# Mutating a minibinder against an RdgB/HAM1 pyrophosphatase

Our target is the non-canonical purine NTP pyrophosphatase, RdgB/HAM1 family, from the Patescibacteria group.

Target sequence: MNMESITFITGNAAKAQFLSDYFKRPFEHVKLDLPEIQSLDLQEVVEDKAKRAYEHAQKPVLVEDVSLVLLALKKMPGPFIKWFVEALGDQGICDLATQIGDRRAHVEIIFALYDGTNMRTFTGEMDGTIAVEPDGASGFGWDTVFINDGYEITRAKMAEKDKEEWRVTGMRDKALVKMHEYFNNQEK

Starting binder, our first working design: MKQRILNIASIRKRKYRHENTPEGNELIEILDEFQEKVRKTDDKDEIKEIVLEAAEKLFKKIQSYDPESFKTFAKDLSRLIVDILVEIAKN

This is the structural model for those sequences.
């Protein structure tokens, strides 16, 4: 499987642009409104998503999904984070961390490549805290509420001040480094 | 803490009972099971595990619903789960 044959299944243009910027080439991307399984196991979610995307596209696909865990809540919200954000908003997530008295969070992304036969996954993660209130307007999803360990500003504010710093410290970059290594090894 | 958690679930069951849809009735069954498990323990960590189990069951149940129903219930369940988890954290 080569990089040029892969279609990124996402409805988020910013996510597609991130990949194009990382690999320094355009990536074909397509939005598909596919059923998603619901599970606290992110690996299971993303692998099913890749299989469903392939069944529809009938060509090599790249998918991704994310998990945000509040450490005090064990595995929650985990992969359900997007439903929590839709229900509560960014402020509601911040208020949740305030109410539980523990702001520590762990976030994870998994990319999955699937060509109908071979499944490959690449994981990246970040540790941090949930901000007291949302700040900033740039970046992805809950970037306005997440503060990387070692920083005092949200990822959205980081993206506004120094986009390269935001990129290299993020979970997406950490996953894409592994995927890039995979493609390099395929050439041998 | 426990009685408030049970009440939060009961309020949601009343909403679903009033609406009287097949989907809501399936969720009532899962919430009944949740409440029965919570009644059997006073251990805070065990109650957290019961919440995780119920949350996963609820989300797995709705994943088969039509897309609009799924989105509606996913938001509704997220609010319910947050209310319960906050109640655990307060006590």

Every structure and every effect on binding here is a computer's prediction, not a measurement.

## F59W/L85K

With F59W/L85K in place, predicted binding is far weaker than for the working design, which we keep. Binder Phe59 normally rests against target Gln38, Phe80 and Trp83, and binder Leu85 against target Leu73. The mutant cannot be placed reliably. A larger ring may crowd the site, or lysine's charge may suit its greasy neighbor poorly.

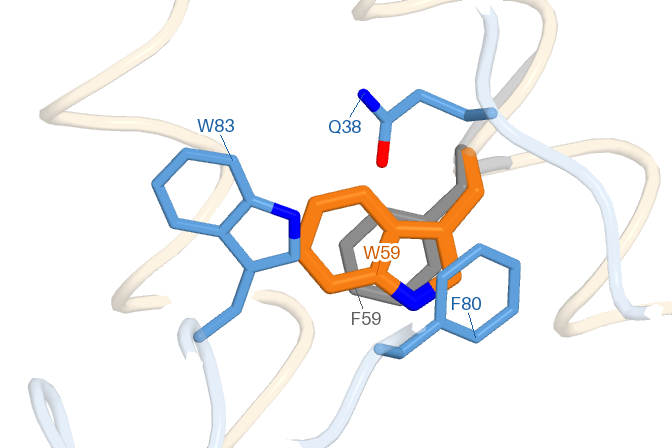
F59W laid onto the earlier pose, with the old side chain gray, the new one orange, and target Gln38, Phe80 and Trp83 blue. These views use one predicted model apiece and draw its polar contacts as dashes; a bond that most other predictions lack is treated as absent in the text.

## F59R/F70L

With F59R/F70L, the binder likely ranks far below the working design. Both original phenylalanines touch target Trp83, and neither replacement does. Binder Arg59 still meets target Gln38 and Phe80, while binder Leu70 only grazes target Glu36 and Gln38. Lost aromatic packing is a plausible cause.

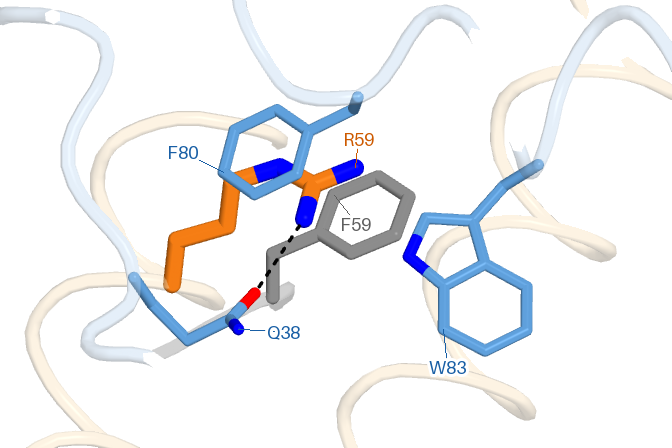
F59R with target Gln38, Phe80 and Trp83.

## E56K/K60N

Basically, E56K/K60N pushes predicted binding sharply downward. Binder Glu56 lies against target Leu40 and hydrogen-bonds to its backbone; lysine reverses the charge and does neither. Binder Asn60 keeps contact with target Gln38 and adds a hydrogen bond to its backbone, apparently without compensating.

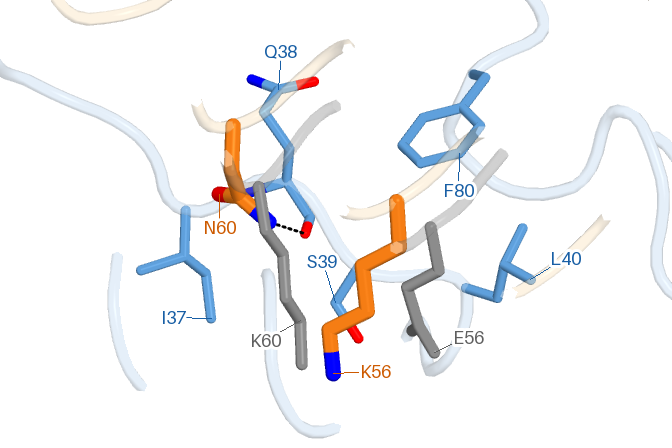
E56K/K60N with target Gln38, Ser39, Leu40 and Phe80.

## L58M/F59E

If I had to sum up the prediction for L58M/F59E, it'd be much worse. Binder Leu58 has no consistent target contact, and the mutant's position is too uncertain to interpret. I suspect the cost of putting a carboxylate beside target Phe80 and Trp83, though the methionine may contribute.

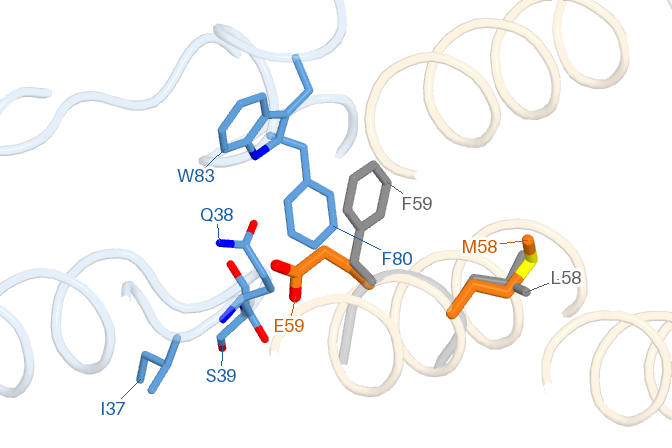
L58M/F59E laid onto the earlier pose, with target Gln38, Phe80 and Trp83.

## K60M/Q63V

With K60M/Q63V in place, modelled binding is much weaker than for the working design. Both positions still touch target Gln38, but valine gives up binder Gln63's hydrogen bond to that residue's backbone and its contact with target Ile37. Farther along the helix, binder Ala55 leaves target Met76, so the damage may extend beyond either site.

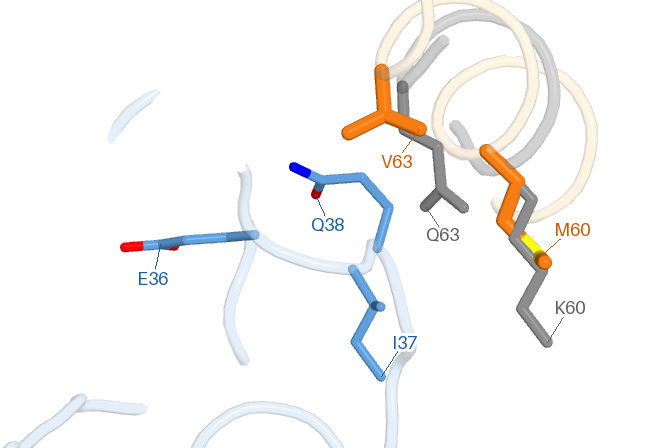
K60M/Q63V with target Glu36, Ile37 and Gln38.

## E49S/F59L

With E49S/F59L, the binder is expected to rank far below the working design. Binder Glu49's salt bridge to target Lys74 becomes a hydrogen bond from serine. Binder Leu59 keeps target Gln38 and Phe80 but misses Trp83. Either the lost charge pair or the missing ring could be responsible.

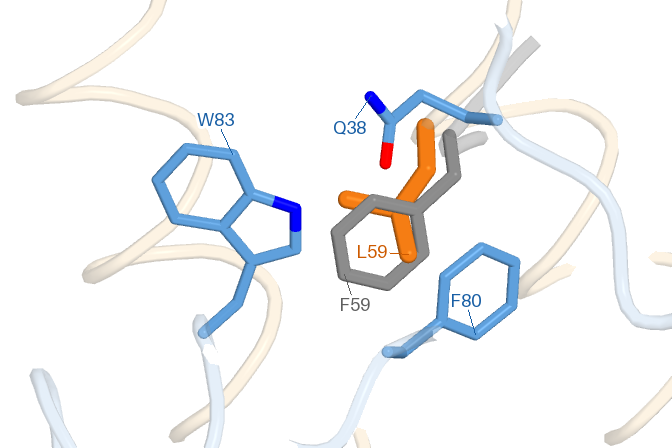
F59L with target Gln38, Phe80 and Trp83.

## K60R/V86S

Basically, K60R/V86S drives computed binding a long way down. Binder Arg60 gains a salt bridge to target Glu44 and a hydrogen bond to the backbone of target Gln38. But where binder Val86 presses on target Gln99, the smaller serine only brushes it, and binder Ala55 loses target Met76. The new polar bonds may not repay the lost packing.

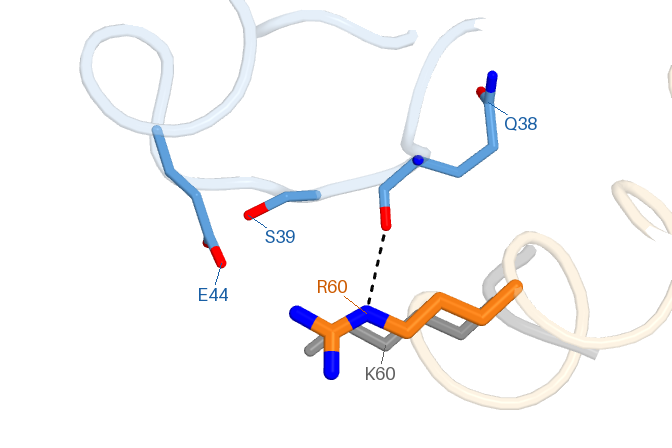
K60R with target Gln38, Ser39 and Glu44.

## E56Y/K75Q

My summary of the prediction for E56Y/K75Q is much worse. Binder Tyr56 leans on target Ser39, abandoning glutamate's hold on target Leu40. Binder Gln75 hardly reaches target Glu86 and Ala87, where the longer lysine rests. Both contacting helices seem to lose some grip.

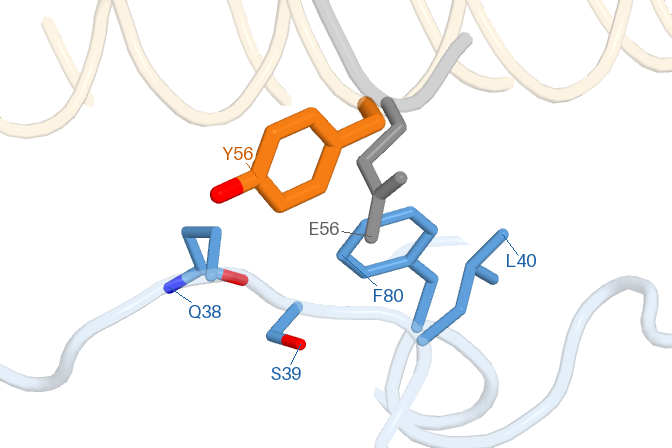
E56Y with target Gln38, Ser39, Leu40 and Phe80.

## D45E/E56R

With D45E/E56R in place, expected binding is far weaker than for the working design. Binder position 45 only skims target Lys74 with either acid. Binder Arg56 loses target Leu40 and finds no lasting partner, which makes the charge reversal my likelier suspect.

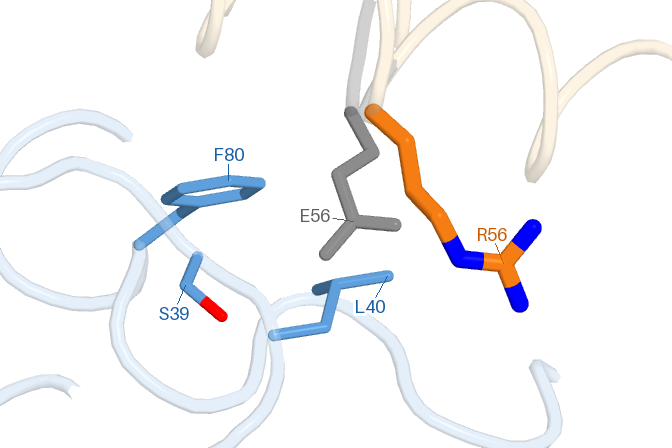
E56R with target Ser39, Leu40 and Phe80.

## E56F/I81T

With E56F/I81T, the binder is predicted to rank far below the working design. Binder Phe56 sits against target Ser39 instead of Leu40, and its ring cannot replace glutamate's hydrogen bond. Binder Thr81, smaller and more polar than isoleucine, keeps target Phe84 but loses Met76. Either mutation could account for the drop.

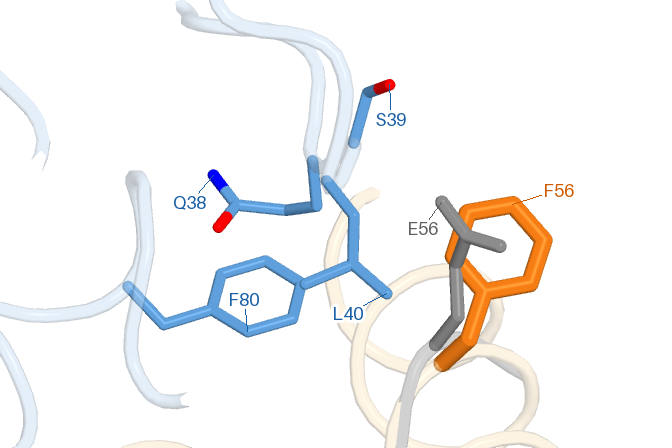
E56F with target Gln38, Ser39, Leu40 and Phe80.

## I81R/L85F

Basically, I81R/L85F sends predicted binding steeply downward, so our working design is still the starting sequence. Binder Ile81 and Leu85 cover a hydrophobic patch of target Leu73, Met76 and Phe84. No dependable arrangement emerges for the mutant; burying a charge there, adding a bulky ring, or both may spoil the fit.

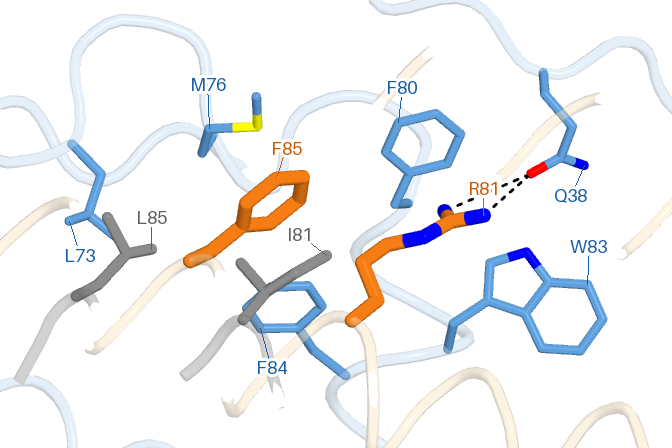
I81R/L85F with target Leu73, Met76, Phe80 and Phe84.

## L52I/I81L

If I had to sum up the prediction for L52I/I81L in a word, it'd be better. Binder Ile52 keeps target Lys74 and binder Leu81 keeps target Phe84, though both positions let go of target Met76. Binder Ser78 gains a hydrogen bond to the backbone of target Trp83. Changing the branching while keeping size and hydrophobicity may let the helices settle more comfortably. We carry both mutations forward.

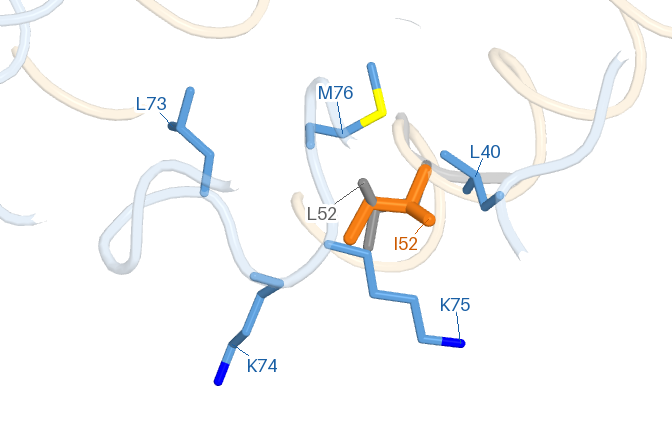
L52I with target Leu40, Lys74, Lys75 and Met76.

## F70E/K75I

With F70E/K75I in place, predicted binding is stronger than for the updated working design. Binder position 70 trades ring contacts with target Gln38 and Trp83 for a hydrogen bond to that glutamine. Binder Ile75 rests on target Glu86 and Ala87, just as lysine does, but without the charge. Either change may suit its surroundings better, enough to outweigh hydrogen bonds lost from binder Glu56 and Ser78. Both mutations join the working design.

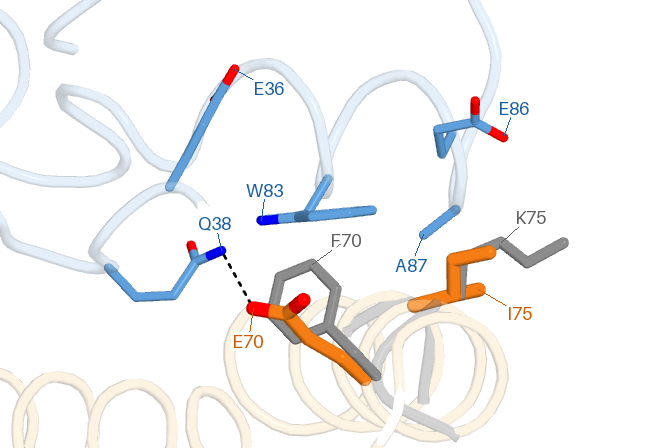
F70E/K75I with target Gln38, Trp83, Glu86 and Ala87.

## K48M/K90N

With K48M/K90N, the binder is expected to rank alongside the working design. Binder Met48 forfeits lysine's hydrogen bond to the backbone of target Ala72, keeps target Lys74 and adds Leu73. Binder Asn90 turns a glancing contact with target Gln99 into a hydrogen bond to its backbone. It looks like an even trade, and neither mutation is kept.

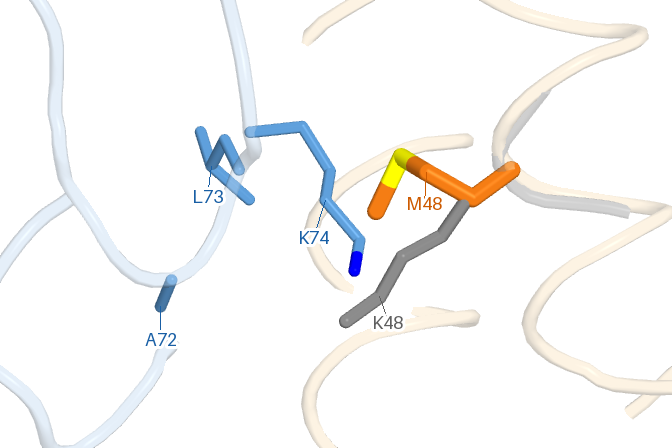
K48M with target Ala72, Leu73 and Lys74.

## F59L/A74S

Basically, F59L/A74S pushes modelled binding downward. Once again, leucine at binder position 59 fails to reach target Trp83. Binder Ser74 preserves alanine's contact with that tryptophan and adds a hydrogen bond to target Gln38. The repeated loss suggests that phenylalanine's broad, flat ring offers something leucine cannot.

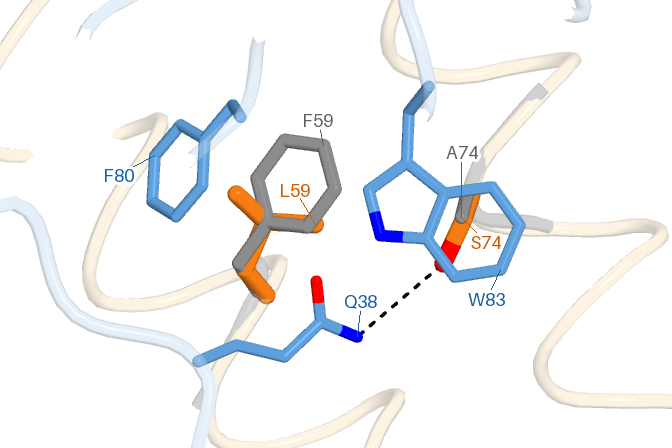
F59L/A74S with target Gln38, Phe80 and Trp83.

## A74V/S78A

In short, the prediction for A74V/S78A is much worse. Both positions still touch target Trp83, and binder Ala78 keeps target Phe84. However, binder Phe59 and Lys71 both lose that tryptophan. The bulkier valine might wedge it away, although removing serine's hydroxyl could matter too.

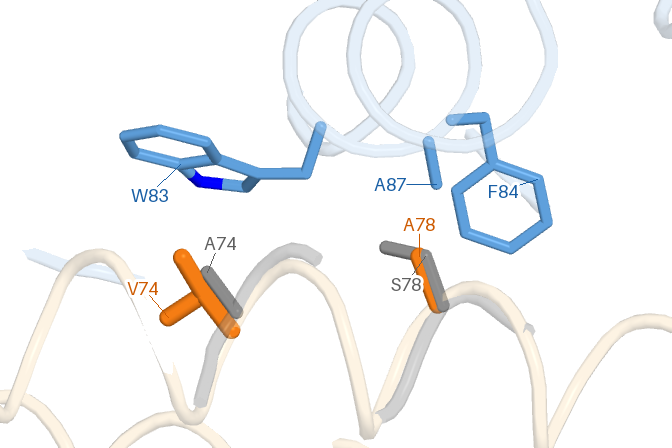
A74V/S78A with target Trp83, Phe84 and Ala87.

## I52L/K60L

With I52L/K60L in place, computed binding is far weaker than for the working design. Binder Ile52 now touches target Lys74 and Lys75; restoring leucine keeps these and adds target Leu40 and Met76. Binder position 60 only grazes target Gln38 either way, and binder Glu56 regains its hydrogen bond to target Leu40. The contacts don't explain this drop.

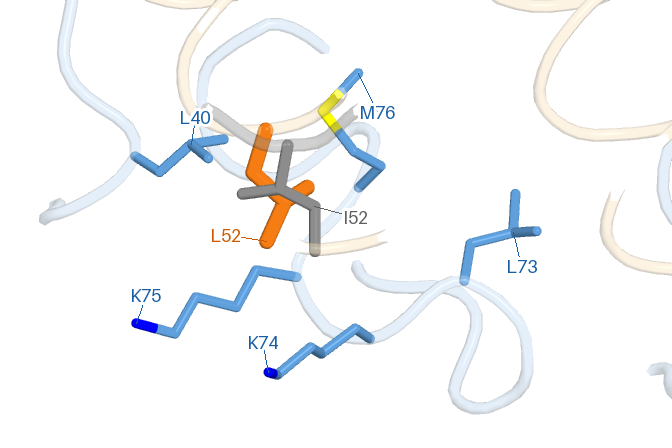
I52L with target Leu40, Lys74, Lys75 and Met76.

## Q63A/R79E

With Q63A/R79E, the binder is predicted to rank about level with the working design. Binder Ala63 still touches target Ile37 and Gln38 but loses the hydrogen bond to the latter's backbone. Binder Glu79 loses arginine's bond to the backbone of target Ala87 and scarcely reaches it. Possibly in compensation, binder Glu56 hydrogen-bonds to target Ser39 and Leu40, and binder Glu70 meets target Trp83. Neither mutation is kept.

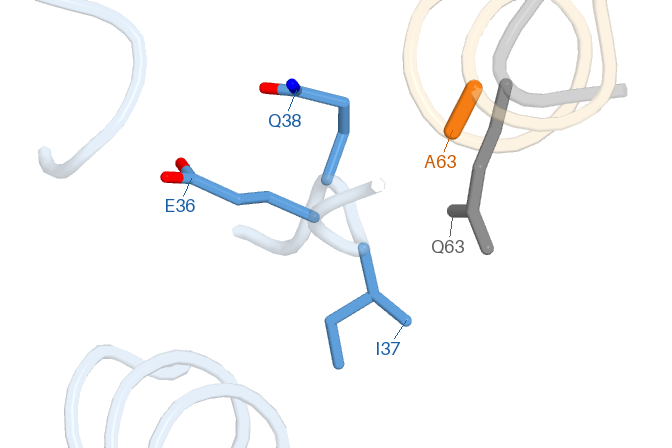
Q63A with target Glu36, Ile37 and Gln38.

## L52I/F70E/K75I/I81L together

Our best design carries L52I/F70E/K75I/I81L. It is predicted to bind better than the start, and its interface is modelled with confidence.

Final sequence: MKQRILNIASIRKRKYRHENTPEGNELIEILDEFQEKVRKTDDKDEIKEIVIEAAEKLFKKIQSYDPESEKTFAIDLSRLLVDILVEIAKN

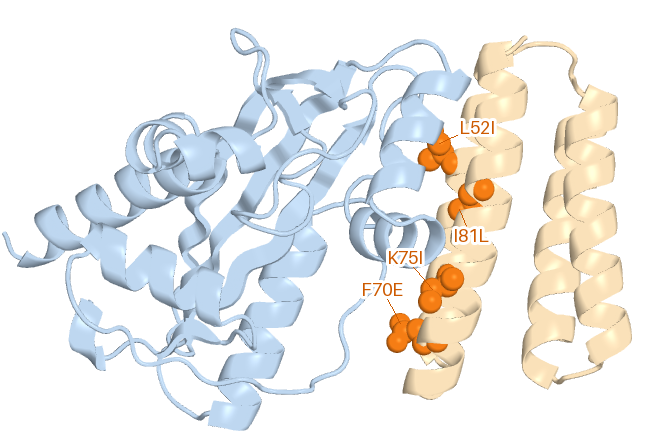
The whole final complex, with the target pale blue, the binder pale orange and side chains that differ from the start as orange spheres.

So what does this target want? Every mutant changes a pair of residues, so preferences at single positions are inferences.

The predictions favor a hydrophobic center on the binder's third and fourth helices. Binder Phe59 covers target Phe80 and Trp83, while small binder residues, Ala74 and Ser78, fit against that tryptophan. Binder Ala55, Val82, Leu85 and Ala89 spread nonpolar contact across target Leu73, Met76, Phe84, Leu88, Leu96 and Ile100. Shape seems to count too, with binder Ile52 and Leu81 favored as a pair.

Around that center, the predictions favor binder Glu49 beside target Lys74, binder Glu56 beside target Leu40, and binder Glu70 bonded to target Gln38, together with binder Ile75 on target Glu86 and Ala87. The hydrogen bonds from binder positions 48, 63 and 79 appear exchangeable for others.

The predictions disfavor every mutant that replaces binder Phe59, Glu56 or Lys60, although the contacts leave that lysine's role unclear. They also argue against charged or polar side chains at binder positions 81, 85 and 86, and against extra bulk at position 74 combined with the loss of Ser78.